# Designing a minibinder against a SnoaL-like polyketide cyclase

The target is a SnoaL-like polyketide cyclase from Pseudomonadota.

Target sequence: MTNSAQIERNRTVVAEFLDGTHSGRFEVIEDTVAETIVTHGFPGGNPDSRESYRQWFLGFQAGFTVVGFDVPAMVADEESVAVRWEFTVDHTGPFAGVPATGKRITFDGTAFYRLENGRIVETWLHIDQLSLLGQVGALPAMANAA

Starting binder: SREEEIREVLEFADLLFRRFRKFSELVSSGKAGFSPEFVRDFFRNFRETTKIIDRILERIEER

Predicted structure:
Amino acid sequence: MTNSAQIERNRTVVAEFLDGTHSGRFEVIEDTVAETIVTHGFPGGNPDSRESYRQWFLGFQAGFTVVGFDVPAMVADEESVAVRWEFTVDHTGPFAGVPATGKRITFDGTAFYRLENGRIVETWLHIDQLSLLGQVGALPAMANAA
Amino acid sequence: SREEEIREVLEFADLLFRRFRKFSELVSSGKAGFSPEFVRDFFRNFRETTKIIDRILERIEER
């Protein structure tokens, strides 16, 4: 496989993973993520298997109804993909100890992915958690949980 | 083009540095009680992702 084809494959795998996990199609994890996934920066704990990764998405999204997910920037090389993402949700259930507010919330972050053989083997997540928690009204509770 | 690729990657670096600065300001303000583990994880993630950015830039230069 040429370097250009490998880069494009990596971009496609990450795009499919992000689309599936943010549209309720979590089975995409089986095709895009390695069984021995290593993760960094995940609120609530770093998943270390396909199943724990699926459970992380379900847990994180449980208090929200997804409105949209956008990837305004993606850069890649033969081993890695980096994305800038934006996530828009309606706050329709409990999150971080706060009951539903009904607010539409947009927050953003980055994610970095290392790939081997067309599957994600390691990932680094940065969520603007303070923006998210501020918008749901959870900042005083977050300060107490330190 | 190579110039366009480098610019895109540097925009990612700028975002990472801005997030690091915002975090550092909140820690310094004393208004958010972050655990030592959370602070170390944030710094580690910043350091590791910066290395990925550096690698991507190096590979663009090699082409």

All structures and binding effects described here are computed, and however plausible they look, none has been measured.

## The first helix beside target D128 and L130

Step 1. On the binder's first helix, R19 forms a salt bridge with target D108, K22 forms one with target D128, and F23 has no stable contact. What do R19→I, K22→D and F23→N do?

Result: The design comes out ahead in the prediction and becomes the running best. I19 lies against target G109, H126 and D128, and N23 hydrogen-bonds to the backbone of target I127 and Q129. These gains may outweigh placing D22 near the like-charged D128, especially as binder R18 now pairs with both target aspartates.

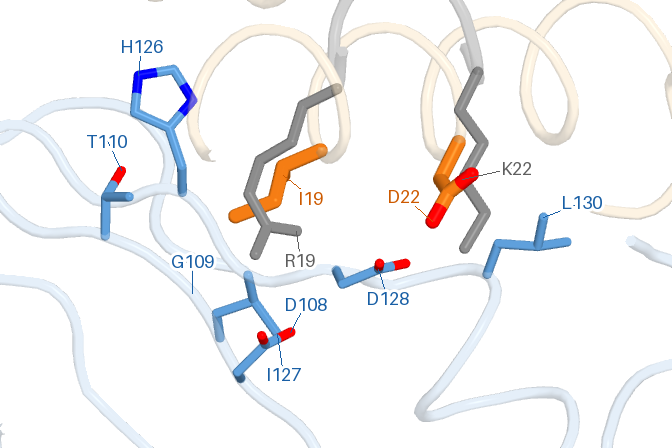
R19→I and K22→D near target D108, H126 and D128, with old side chains gray, new ones orange and target residues blue. The close-ups each come from a single predicted structure, whose polar contacts are dashed; only those that persist from model to model count as bonds in the text.

Step 2. Binder L26 touches target Q129, L130 and L139, while R55 and R59, on the second helix, pair with target D77 and E79. How do L26→Y, R55→S and R59→Y fare?

Result: The ranking holds about level, so the running best stays. Y26 also reaches target L133, S55 hydrogen-bonds to target D77, and Y59 contacts target I7, D77 and E78. The new contacts may offset the lost salt bridges.

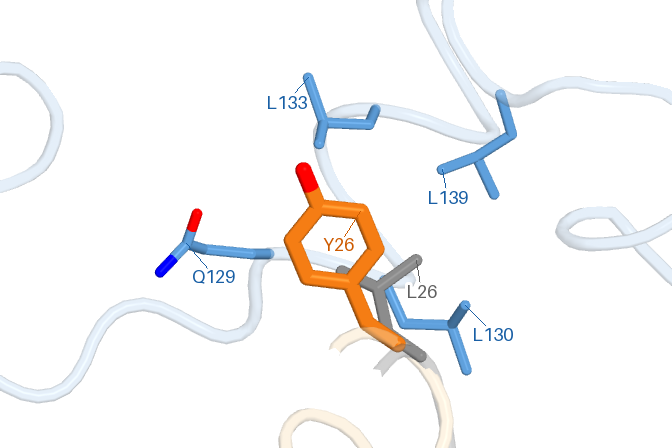
L26→Y beside target Q129, L130, L133 and L139.

## Both helices against the target's sheet

Step 3. Binder E8 rests on target V75, F46 grazes target H126, and I56 meets target D77. What follows from E8→D, F46→Y and I56→L?

Result: Predicted binding is about unchanged, and nothing is kept. Each new side chain retains its partner, and D8 adds target A73. These conservative substitutions seem to offer much the same surface.

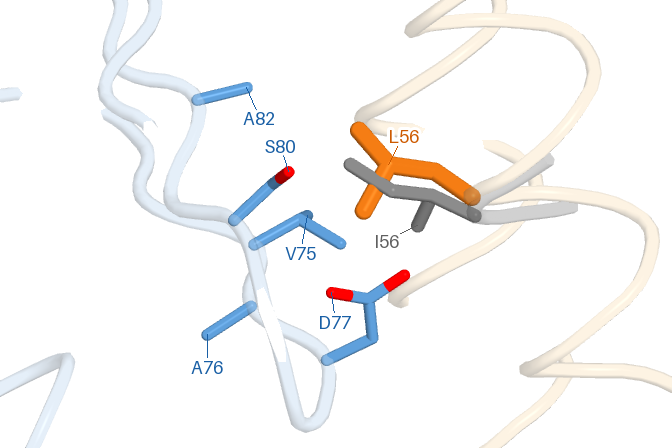
I56→L near target V75, D77 and S80.

Step 4. Binder L16 and I53 both touch target F112, with L16 also on H126. Binder N45 sits against target H40, W124 and H126 and hydrogen-bonds to the L125 backbone. What about L16→Y, N45→H and I53→M?

Result: This design ranks lower and is dropped. The old contacts at these positions persist and M53 adds target V75, so the contacts do not explain the decline. The larger rings may crowd the sheet.

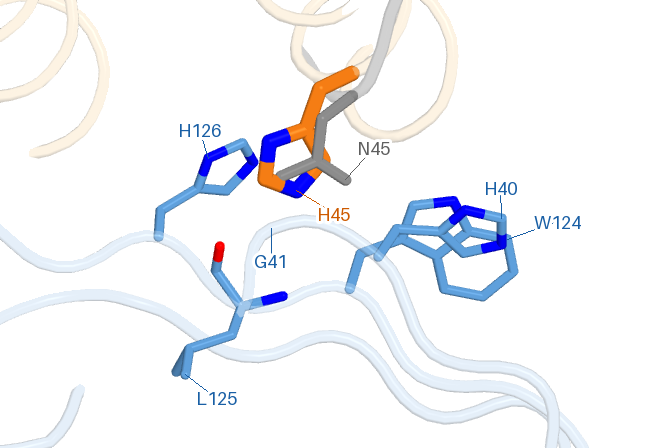
N45→H among target H40, W124, L125 and H126.

Step 5. Binder L16 lies on target F112 and H126, and R59 pairs with the acidic target run D77, E78 and E79. What happens with L16→K and R59→N?

Result: The pair is predicted to weaken binding greatly and is discarded. K16 leaves the aromatic rings for salt bridges with target D108 and D128, while N59 only hydrogen-bonds to target D77. Since Y59 gave up the same salt bridges without a net cost, a charge at the nonpolar position 16 is the likelier problem.

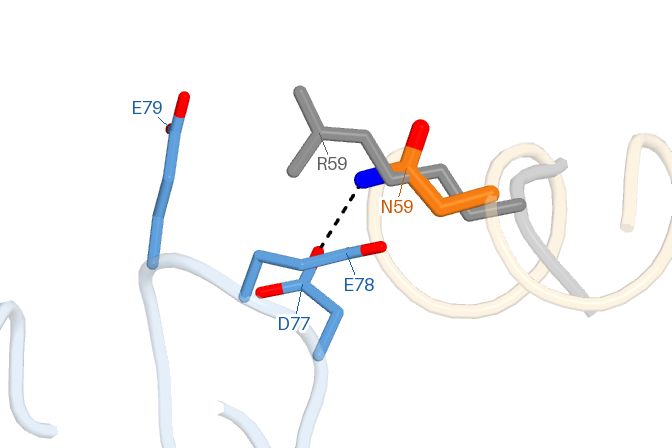
R59→N beside target D77, E78 and E79.

Step 6. Binder L15 contacts target R84 and T110, L16 covers target F112 and H126, and E25 brushes target L130. Where do L15→Y, L16→T and E25→D leave the design?

Result: It ranks about even with the running best, which stands. Y15 adds a hydrogen bond to target D108, T16 adds one to target T110 while keeping both rings, and D25 has no lasting contact. Position 16 appears to accept a small, uncharged side chain.

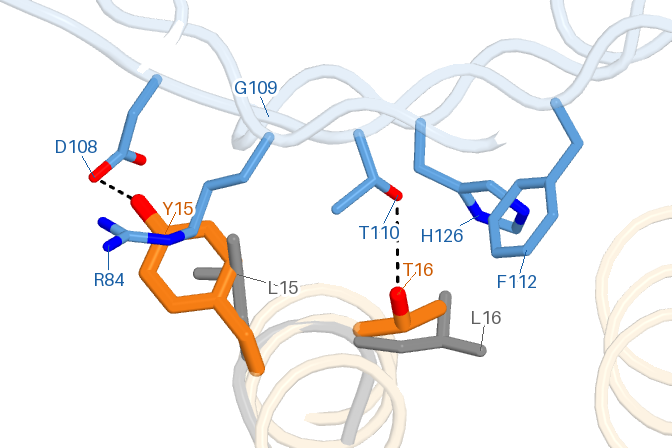
L15→Y and L16→T near target R84, D108, T110 and F112.

Step 7. Binder I19 sits on target G109, H126 and D128. Binder E48 hydrogen-bonds to target W124, and I52 touches that ring and target F112. What comes of I19→D, E48→H and I52→V?

Result: The variant falls far behind in the prediction and is dropped. It cannot be placed reliably on the target, so its contacts are unknown. An aspartate between target D108 and D128 could be repelled, though the other substitutions may contribute.

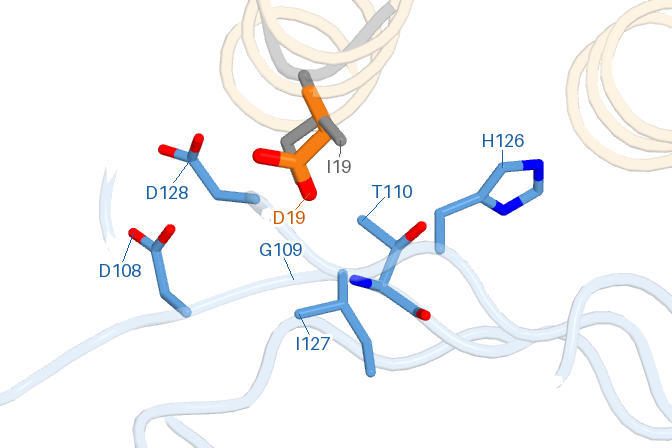
I19→D near target D108, H126 and D128.

Step 8. Binder E25 only skims target L130, I53 meets target F112, and I56 meets target D77. How does the design respond to E25→Q, I53→E and I56→F?

Result: It ranks far lower, with no dependable binding position, and is not kept. Burying a charge against target F112 could be costly, and F56 might be too bulky, but neither idea is tested alone.

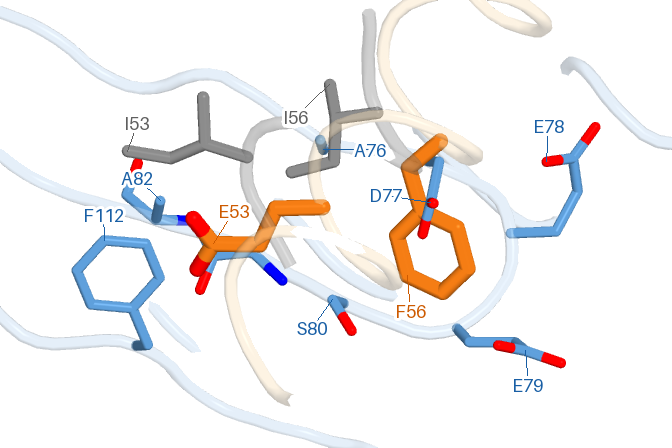
I56→F and I53→E, laid onto the earlier design's pose, near target D77, S80 and F112.

Step 9. Binder V9 touches target V75, L26 touches target Q129, L130 and L139, and N45 hydrogen-bonds to the target L125 backbone. What is the effect of V9→I, L26→I and N45→Y?

Result: Binding is predicted to weaken sharply, so the running best remains. I9 loses V75 and I26 loses L139. Y45 trades target H40 and L125 for T110, A111 and F112, while binder L16 loses F112 and E48 loses its hydrogen bond to target W124. The tyrosine may be displacing its neighbors.

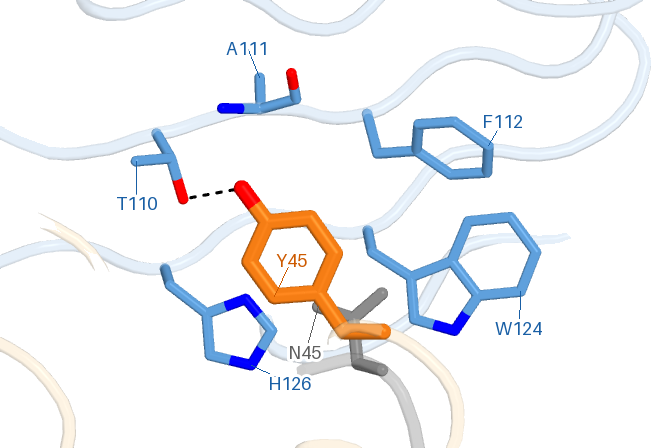
N45→Y near target T110, F112, W124 and H126, with the old binder laid onto the new pose.

## The first helix and the rim of the site

Step 10. Binder L16 contacts target F112 and H126, and D22 lies close to the like-charged target D128. What do L16→V and D22→K bring?

Result: Together they are predicted to strengthen binding, and both enter the running best. V16 keeps F112, K22 restores the salt bridge to D128, and binder N23 gains a hydrogen bond to the target L130 backbone. A smaller residue at 16 may seat the helix better, and the charge reversal may help, but their shares are not separated.

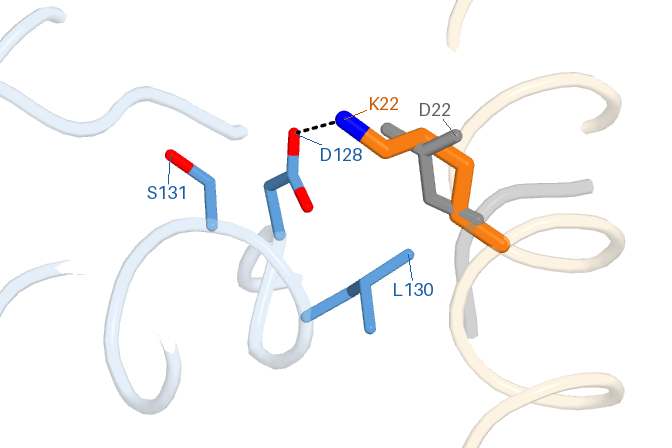
D22→K beside target D128, L130 and S131.

Step 11. Binder E25 grazes target L130, and L26 touches target Q129, L130 and L139. Binder D41 hydrogen-bonds to target N46 and the G41 backbone. How do E25→K, L26→I and D41→M turn out?

Result: The design comes out far behind in the prediction and is set aside. K25 and M41 find no stable partner, and I26 keeps only L130. Methionine cannot replace the aspartate's hydrogen bonds, so that loss may matter alongside the thinner nonpolar contact.

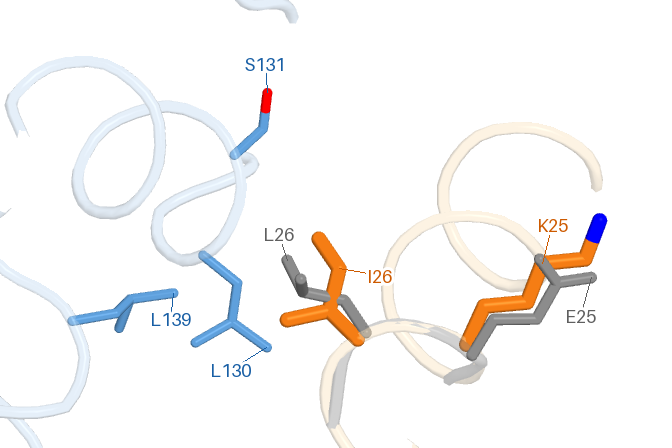
L26→I and E25→K near target L130, S131 and L139, with the old binder laid onto the new pose.

Step 12. Binder F12 spreads across the target's sheet, including V75, A82, R84 and F112. Binder K22 pairs with target D128, and I53 touches F112. What happens with F12→T, K22→E and I53→V?

Result: The ranking scarcely moves, and the running best is retained. T12 touches only target T110 and F112, E22 puts a like charge near D128, and V53 keeps F112. Binder L15 gains target D108 and G109, but the contacts do not fully explain why losing the ring costs so little.

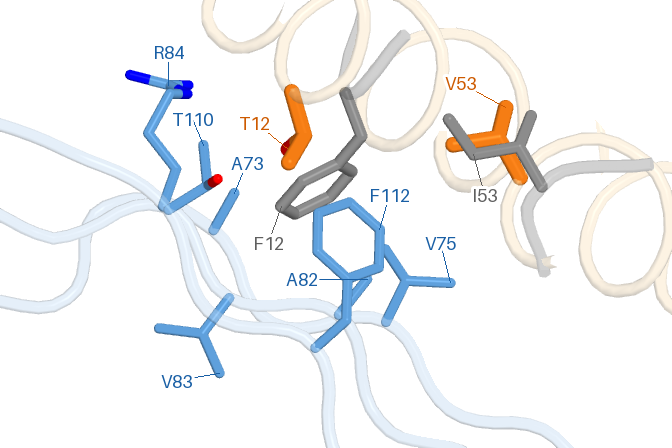
F12→T and I53→V near target A82, R84, T110 and F112.

Step 13. Binder L26 meets target Q129, L130 and L139, F38 brushes target F42, P43 and Q129, and R55 now has no regular partner. What about L26→I, F38→A and R55→A?

Result: The prediction is about level, so none is adopted. I26 loses L139, and neither alanine holds a contact. L26→I seems tolerable here, which points toward its companion substitutions in steps 9 and 11.

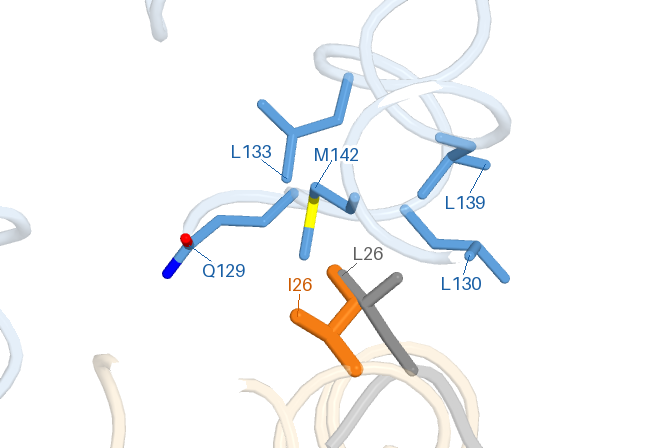
L26→I beside target Q129, L130 and L139.

## The sheet around target V75 and the charged edges

Step 14. Binder I52 touches target F112 and W124, I56 now meets target S80, and R59 pairs with target D77 and E79. What follows from I52→L, I56→L and R59→K?

Result: The design ranks higher and takes over as the running best. L52 keeps both rings, L56 reaches target V75, D77 and F112, and K59 touches D77 without a salt bridge. Better nonpolar fit is a plausible reason, though I56→L brought no gain in step 3 and may depend on its neighbors.

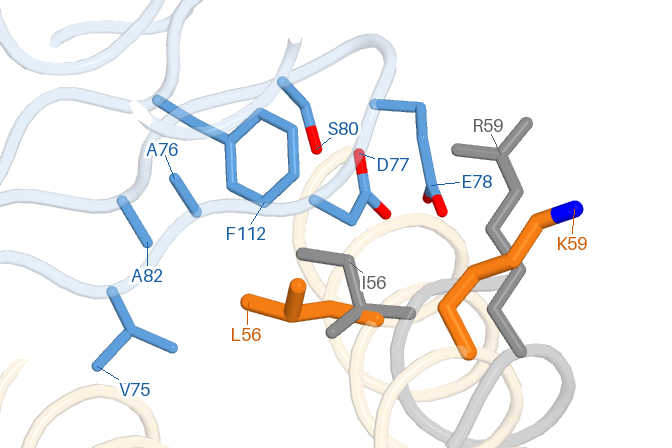
I56→L and R59→K near target V75, D77 and F112.

Step 15. Binder K22 forms a salt bridge with target D128, while D54 makes no consistent contact. What do K22→D and D54→A change?

Result: Predicted binding stays about the same, as does the running best. D22 still touches target D128 and L130, and A54 has no partner. Binder R18 pairs with target D108 and D128, perhaps compensating. The charge at 22 seems to matter little, hinting that V16 contributed in step 10.

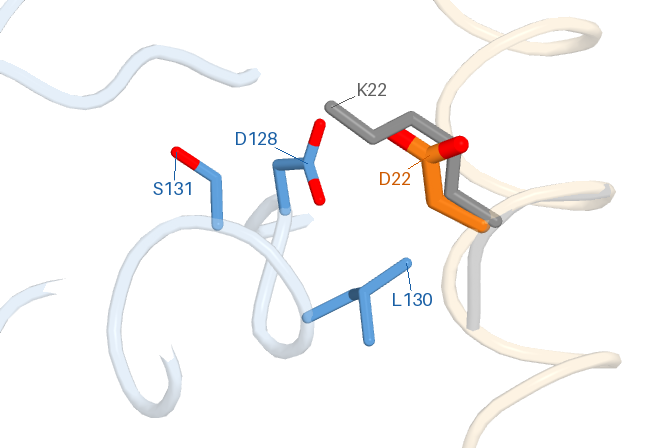
K22→D beside target D128, L130 and S131.

Step 16. Binder E8 touches target V75, F12 covers target A82 to R84 and T110 to F112, and K22 pairs with target D128. How do E8→D, F12→S and K22→D fare?

Result: This variant comes out behind in the prediction and is not kept. D8 adds target A73, D22 loses the salt bridge, and S12 only skims target R84 and T110. The other two substitutions were tolerated earlier, so serine is the likeliest cause, perhaps because it lacks even threonine's methyl group.

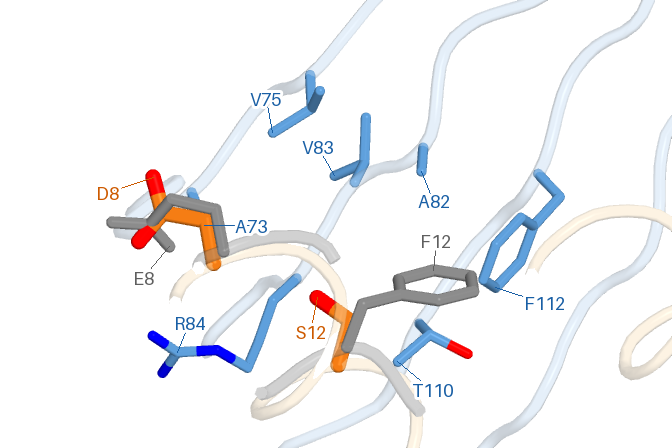
F12→S and E8→D near target V75, A82, R84 and T110.

## The whole interface

The best design comes from step 14 and ranks far higher than the start, with a confidently predicted interface. It carries L16→V, R19→I, F23→N, I52→L, I56→L and R59→K.

Final binder: SREEEIREVLEFADLVFRIFRKNSELVSSGKAGFSPEFVRDFFRNFRETTKLIDRLLEKIEER

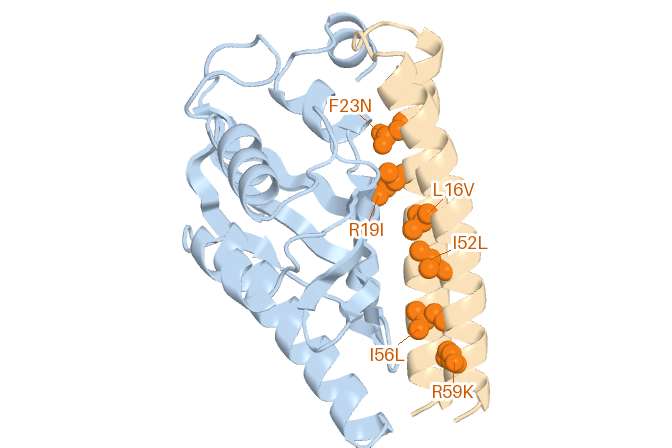
The final complex, with the target pale blue, the binder pale orange and side chains that differ from the start as orange spheres.

The predictions favor nonpolar side chains over the target's sheet: binder F12 and L15 around target R84 and T110, a compact V16, I19 by target G109 and H126, and L52 and L56 around target F112. Binder L26 covers target L130 and L139 nearby.

They also favor keeping the hydrogen bonds around this core: binder N23 to the backbone of target I127, Q129 and L130, D41 to target G41 and N46, N45 to target L125 and H126, and E48 to target W124. Salt bridges from binder positions 22, 55 and 59 appear more replaceable.

Designs rank lower when they carry a charge at binder position 16, 19 or 53, a ring at 45 or 56, methionine at 41 or serine at 12. Each of these arrives with other substitutions, so they are best treated as likely risks to avoid.